# Varying a minibinder against a GNAT acetyltransferase

A protein surface that mixes exposed aromatic rings, charged side chains and backbone hydrogen-bonding groups poses an awkward problem: a binder has to cover the greasy parts while compensating the polar ones for the water they lose. The site studied here, on an acetyltransferase (GNAT) family protein from Bacillales, was such a surface, built largely from β-strands. Nothing was measured: every structure was predicted, and every binding outcome was inferred from those models.

Target sequence, possibly a single domain of the protein: MGKDPAGRVQTKSKTVNFNNADFFMVRREAVFMGFIALNWGFSTTKGQPFLRIQDLYVLPQFRKKGIAKLLVDKAIEVARQNNANRLQLNTGTNNESARSLYKTLGFEWFPEKVIYMYFLC

Starting minibinder, 87 residues: SKYTRQELFEIYLNIRKIFKKIMLKVKGLDLDEDELSEMFSEFMFNIRASYLIESGAANEEEGVLKLTSDQLEEIFELAKKILKELQ

Predicted structure:
């Protein structure tokens, strides 16, 4: 592996398997109760994929009954099966319901980074 | 499906953008990100559930069900049609 300032490092041709975006629904007692939408990214710092929860939704009448946990457990399973280094999400700072849910599910707040966006439209 | 799953995800995000624009222009609702997430997720949930029931694709299947690329394509086309009709 030769190195110079021009970035002469040759990366391996074999990459970590990136599954496409994944969508799951939960159905119990013949009723659809919620869904999760997942998307993949790649962490160049960790050299591993990561999985993002894009959306997690449970019908209001079925909330607080473990449905979100079923969906998040599936996301964790998918992340592990694909050698992801983490499962992550963004939520609003004022969204106490979502923040409490994810804390209960074992997610940790990661305050050491902030998000800046440049909007292209 | 003629789309990869990554392409389907980009279509999903595009539908989300269209939904936000329609809520503002048709309903006068300038949704913040939390409101958008809730309302769009409910919108897409209803379309997904209706499709799976009417098509019979998830009959008798219980638990956490993965949507196929063919199902996603049809669901997303239905969502786009509904949004176009709201304009």
């Amino acid at each position: 592996m030769g190195k110079d300032p021009a970035g002469r490092v040759q990366t391996k041709s074999k990459t970590v398997n990136f599954n496409n975006a994944d969508f799951f629904m939960v159905r119990r007692e013949a009723v659809f109760m919620g869904f999760i939408a997942l998307n993949w990214g790649f962490s160049t710092t960790k050299g591993q994929p990561f999985l993002r929860i894009q959306d997690l939704y449970v019908l209001p009448q079925f909330r607080k009954k473990g449905i979100a946990k079923l969906l998040v457990d599936k996301a964790i399973e998918v992340a592990r099966q694909n050698n992801a280094n983490r499962l992550q999400l963004n939520t609003g700072t004022n969204n106490e319901s979502a923040r409490s849910l994810y804390k209960t599910l074992g997610f940790e707040w990661f305050p050491e980074k902030v998000i800046y966006m440049y909007f292209l439209c | 499906s003629k789309y990869t799953r990554q392409e389907l995800f980009e279509i999903y995000l595009n539908i989300r953008k269209i939904f936000k624009k329609i809520m503002l222009k048709v309903k006068g609702l300038d949704l913040d990100e939390d409101e958008l997430s809730e309302m769009f997720s409910e919108f897409m949930f209803n379309i997904r559930a209706s499709y799976l029931i009417e098509s019979g694709a998830a009959n008798e299947e219980e638990g956490v069900l993965k949507l196929t690329s063919d199902q996603l394509e049809e669901i997303f086309e239905l969502a786009k049609k509904i949004l176009k009709e709201l304009q």

In the starting model, the binder's first two helices lay across the target's strands. A short binder strand and its flanking loops paired with the target backbone at Phe23, Met25 and Arg27, and the third helix touched the target's Phe23. Each round changed the binder, working from the running best, which at first was the starting design.

## Round 1

Glycine 63 to glutamine and leucine 67 to lysine together made predicted binding far weaker, so the starting design stayed. These positions flanked the binder's short strand. Gly63 had paired backbone to backbone with the target's Arg27, while Leu67 had done so with the target's Phe23 and rested against Phe23 and Met25.

The variant could not be placed reliably on the target. A charged lysine on that hydrophobic patch was a plausible cause, but the glutamine could also have contributed.

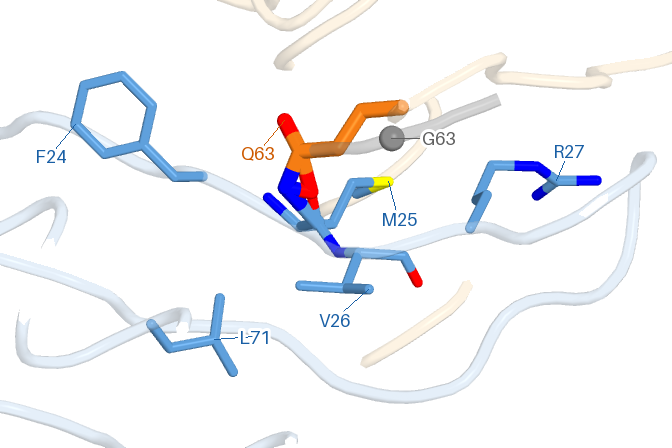
Glycine 63 to glutamine, with the old residue in gray, the new one in orange, and the target's Phe24, Met25, Val26, Arg27 and Leu71 in blue. Each close-up shows one of several predicted models, with close polar atoms joined by dashes; the description keeps to bonds found in a majority of the models.

## Round 2

With alanine 49 to glutamate and lysine 66 to glutamate, predicted affinity rose, and both changes entered the running best. Position 49, in the second helix, stayed against the target's Phe32. Position 66, in the strand, kept touching the target's Phe24 but traded a salt bridge with the target's Asp22 for a close approach of like charges.

Those local contacts did not explain the gain. Elsewhere, the binder's Arg16 formed a salt bridge and its Ser37 a hydrogen bond with the target's Asp55, and its Leu52 reached the target's Met25. A small shift in seating may have helped.

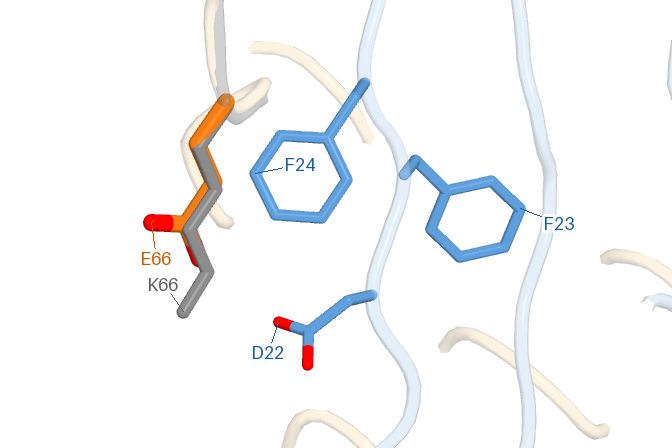
Lysine 66 to glutamate, beside the target's Asp22, Phe23 and Phe24.

## Round 3

Changing serine 41 to isoleucine weakened the modelled interaction greatly, and the serine was kept. This small second-helix residue had sat against the target's Phe35 and Tyr57. With isoleucine, no trustworthy complex emerged. Aromatic neighbours often suit a hydrophobic side chain, but here there was probably too little room for a larger, branched one.

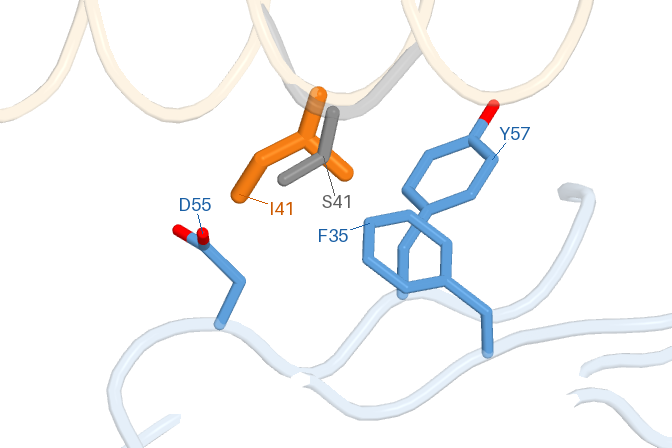
Serine 41 to isoleucine, near the target's Phe35, Asp55 and Tyr57.

## Round 4

A variant combining glutamate 49 to leucine with glutamate 60 to tryptophan was predicted to bind more weakly and was set aside. Leu49 touched the target's Phe32, as the glutamate had. In the binder's loop, Glu60 had only grazed the target's Arg27, whereas Trp60 hydrogen-bonded to it through the backbone and leaned on the target's Phe32.

Meanwhile, the binder's Arg5 and Gln6 lost contacts with the target's Asn20 and Asn19, respectively. Extra packing in one region may have cost fit in another.

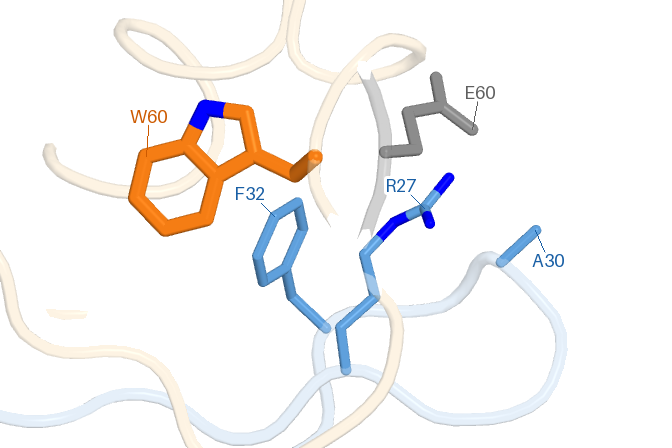
Glutamate 60 to tryptophan, with the target's Arg27, Ala30 and Phe32.

## Round 5

Predicted affinity fell sharply on changing tyrosine 12 to phenylalanine, leaving the running best as it was. From the first helix, Tyr12 had nestled against the target's Phe23, Ala37 and Asp55 and hydrogen-bonded to that aspartate. Phenylalanine lacks only the hydroxyl, yet the variant's position on the target became uncertain. This suggested that the hydrogen bond was important, perhaps because a partly covered carboxylate needs a polar partner.

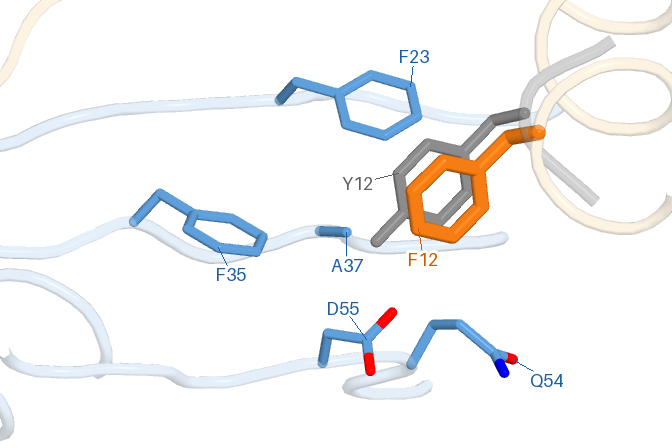
Tyrosine 12 to phenylalanine, among the target's Phe23, Phe35, Ala37, Gln54 and Asp55.

## Round 6

Serine 37 to asparagine, paired with serine 41 to tryptophan, gave much weaker predicted binding, and neither was kept. In the second helix, Ser37 had hydrogen-bonded to the target's Asp55, and Ser41 had fitted against the target's Phe35 and Tyr57. The new model was too uncertain to show contacts. Crowding at position 41 would agree with round 3, although disturbing Ser37 may have added to the loss.

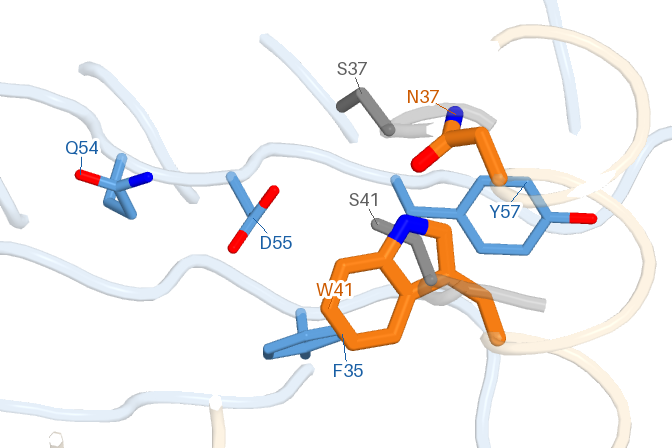
Serine 41 to tryptophan and serine 37 to asparagine, with the target's Phe35, Gln54, Asp55 and Tyr57.

## Round 7

After phenylalanine 9 to serine and tyrosine 12 to isoleucine, the modelled interaction got far weaker, so both aromatics stayed. The binder's Phe9 had covered the target's Ala21, Phe23, Asn39 and Gln54, one helical turn from its own Tyr12. No dependable binding arrangement was found for the variant. Removing both rings and the tyrosine hydroxyl probably stripped the first helix of much of its contact surface, though the cost of Ser9 alone remained unknown.

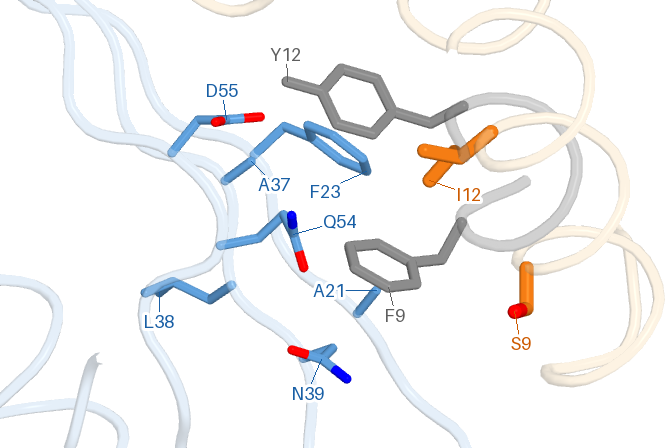
Phenylalanine 9 to serine and tyrosine 12 to isoleucine, with the variant laid onto the earlier design's pose beside target residues including Ala21, Phe23, Asn39, Gln54 and Asp55.

## Round 8

Serine 41 to glycine and glutamate 49 to alanine produced stronger predicted binding. This variant became the running best, carrying Gly41 and Glu66 with the original Ala49 restored. Gly41 made only glancing contact with the target's Phe35 and Tyr57, and Ala49 still met the target's Phe32. The binder's Val64 gained contact with the target's Val26, while its Arg5 and Gln6 rearranged around the target's Asn19 and Asn20.

Glycine may have let the helix settle more comfortably, consistent with the losses seen with bulky residues there. Removing a charge beside the target's Phe32 could also have helped, and the two effects were not separated.

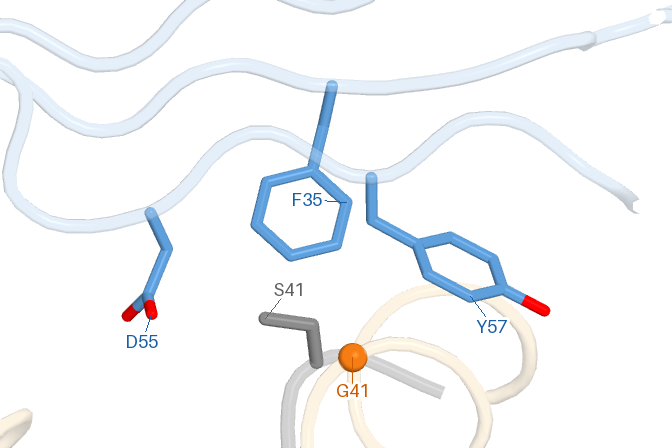
Serine 41 to glycine, facing the target's Phe35, Asp55 and Tyr57.

## Round 9

Predicted affinity fell with glutamate 62 to aspartate and glycine 63 to valine, and the pair was dropped. In the binder's loop, Glu62 had lain against the target's Arg27 and Arg28, formed a salt bridge with Arg27, and hydrogen-bonded to the target backbone at Glu29 and Ala30. Asp62, one methylene shorter, scarcely reached that Arg27.

Val63 preserved the backbone pairing, but the binder's Glu61 and Val64 lost contacts with the target's Arg27 and Val26, respectively. Shortened reach was a plausible explanation, though valine may also have strained the loop.

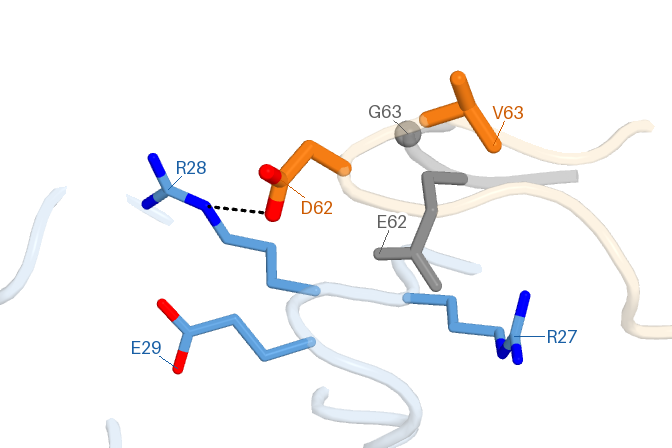
Glutamate 62 to aspartate and glycine 63 to valine, with the old binder laid onto the new pose near the target's Arg27, Arg28 and Glu29.

## Round 10

The combination of glycine 63 to lysine and phenylalanine 76 to isoleucine was predicted to bind far more weakly and went no further. Gly63 had paired with the backbone of the target's Arg27, and Phe76, in the third helix, had touched the target's Phe23. Without a credible placement, the cause stayed open. Lysine may have been repelled by the target's Arg27 and Arg28, or isoleucine may have left a gap where the ring had been.

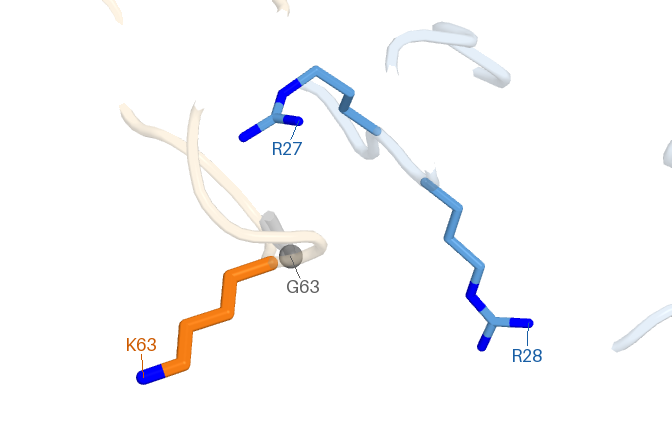
Glycine 63 to lysine, next to the target's Arg27 and Arg28.

## Round 11

Glutamate 61 to glutamine left predicted binding about the same, and the running best kept its glutamate. Both versions of this loop residue hydrogen-bonded to the target's Arg27 through their backbone, which probably explained why the side-chain charge mattered little.

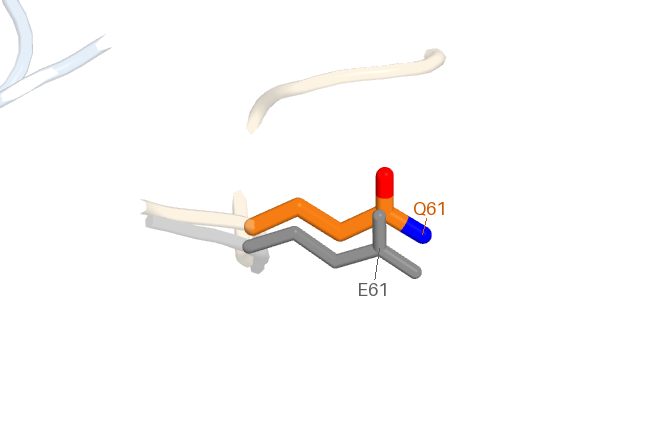
Glutamate 61 to glutamine, with no target residue near enough to be drawn.

## Round 12

With arginine 16 to isoleucine and asparagine 59 to tryptophan, predicted affinity fell steeply, and both were discarded. The first helix lost its salt bridge from Arg16 to the target's Asp55, which Ile16 hardly touched. In the loop, Trp59 made a backbone hydrogen bond to the target's Arg27, which Asn59 had only brushed. However, the binder's Ala58 lost its own bond to that arginine and its contact with the target's Phe32. Either the missing charge partner or the disturbed loop could have been responsible.

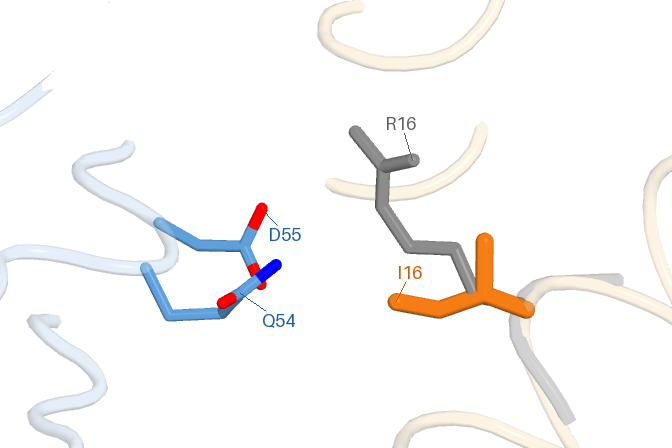
Arginine 16 to isoleucine, by the target's Gln54 and Asp55.

## Round 13

Returning glutamate 66 to lysine made the modelled interaction weaker, so Glu66 stayed. Lysine restored the salt bridge to the target's Asp22 and still touched the target's Phe24. Other contacts appeared, including the binder's Phe9 with the target's Phe23, while the binder's Gln6 left the target's Asn20.

This single change favored glutamate over lysine, in agreement with round 2, but the contacts did not explain why. A visible salt bridge was no guarantee of a better prediction.

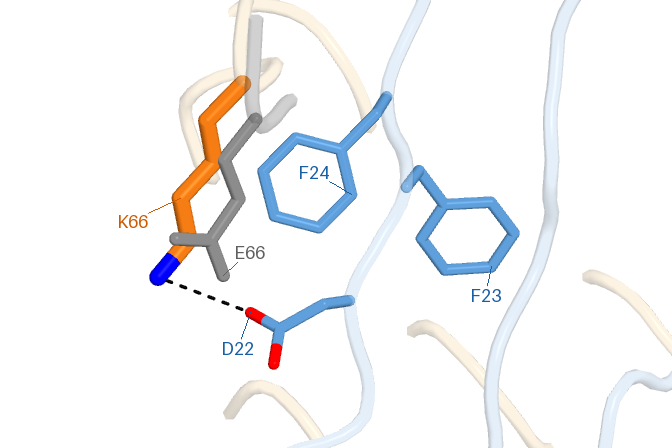
Glutamate 66 to lysine, alongside the target's Asp22, Phe23 and Phe24.

## Round 14

On changing arginine 48 to methionine, the design was predicted to bind far more tightly and became the running best. Both side chains reached from the second helix to the target's Met25 and Phe35. Methionine probably suited this nonpolar patch because it offered a flexible chain without a charged group that resists leaving water.

The binder's Phe9 and Leu67 also gained contacts with the target's Phe23 and Met25, respectively, while its Ala58 and Val64 drew away from the target's Phe32 and Val26.

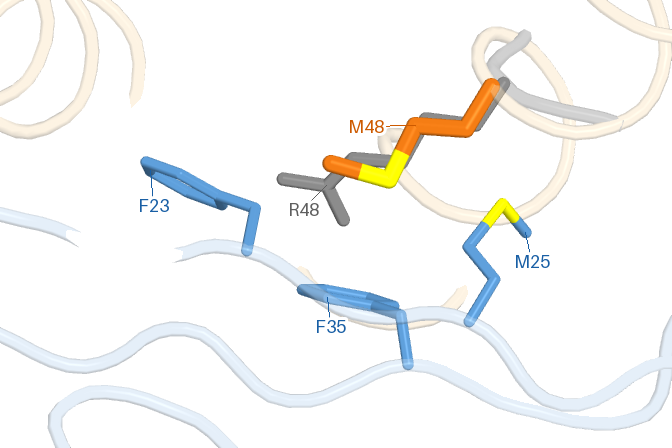
Arginine 48 to methionine, with the target's Phe23, Met25 and Phe35.

## Round 15

Predicted affinity held roughly level after phenylalanine 9 to tyrosine, which was not adopted. Tyr9 kept contact with the target's Ala21, Asn39 and Gln54 and added a hydrogen bond to that glutamine, but no longer rested on the target's Phe23. The polar gain and the packing loss may have cancelled.

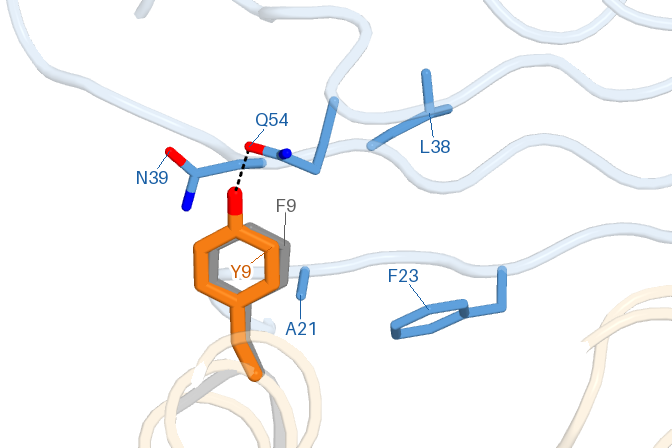
Phenylalanine 9 to tyrosine, among the target's Ala21, Phe23, Leu38, Asn39 and Gln54.

## Round 16

Glutamate 66 to leucine and leucine 72 to alanine left the modelled interaction essentially unchanged, and neither was carried forward. Leu66 touched the target's Asn20 and Phe24 and removed the like-charge pairing with the target's Asp22. In the third helix, Ala72 gave up leucine's contact with the target's Phe23 and merely skimmed the target's Ala21.

Nearby contacts shifted too: the binder's Leu67 gained a backbone hydrogen bond to the target's Ala21, while its Arg5 lost its bond there. Both changes may have been tolerated, or one may have offset the other.

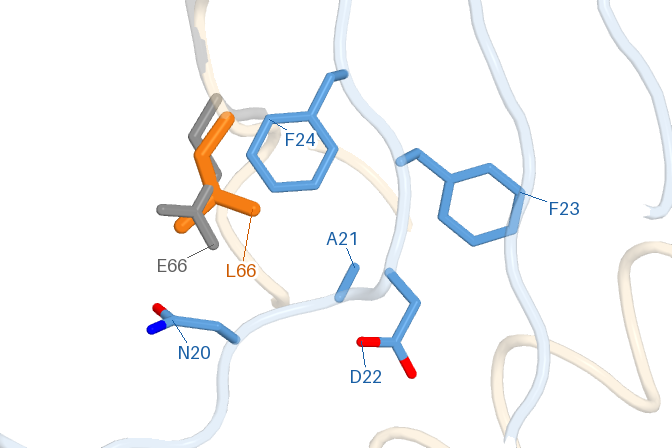
Glutamate 66 to leucine, near the target's Asn20, Ala21, Asp22, Phe23 and Phe24.

## What the predictions favored

The best design overall came from round 14, with far stronger predicted binding than the start. It carried serine 41 to glycine, arginine 48 to methionine and lysine 66 to glutamate.

Final sequence: SKYTRQELFEIYLNIRKIFKKIMLKVKGLDLDEDELSEMFGEFMFNIMASYLIESGAANEEEGVLELTSDQLEEIFELAKKILKELQ

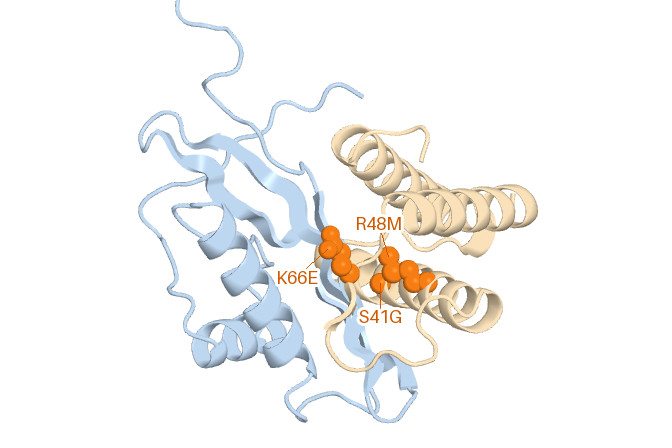
The whole final complex, with the target in pale blue, the binder in pale orange, and side chains that differ from the start as orange spheres.

The predictions favored a close-fitting, nonpolar second helix over the target's Met25, Phe32, Phe35 and Tyr57. On the binder, methionine in place of arginine at 48 was the clearest gain, beside the broadly contacting Phe45, which was never varied. Position 41 did best when small, and variants with isoleucine or tryptophan there fared far worse.

In the first helix, the models preferred an aromatic ring at 9, tyrosine with its hydroxyl at 12, and probably arginine at 16, the last two partnering the target's Asp55. Along the binder's loop and strand, they favored intact backbone pairing, a long acidic Glu62, Gly63 and a hydrophobic Leu67, supported by Phe76 in the third helix, although that evidence came from paired changes. Binder position 61 accepted glutamine, and position 66 did better with glutamate than with lysine.

The predictions thus argued against crowding the target's Phe35 and Tyr57, placing positive charge on its Met25 patch, and depriving its Asp55 of polar partners.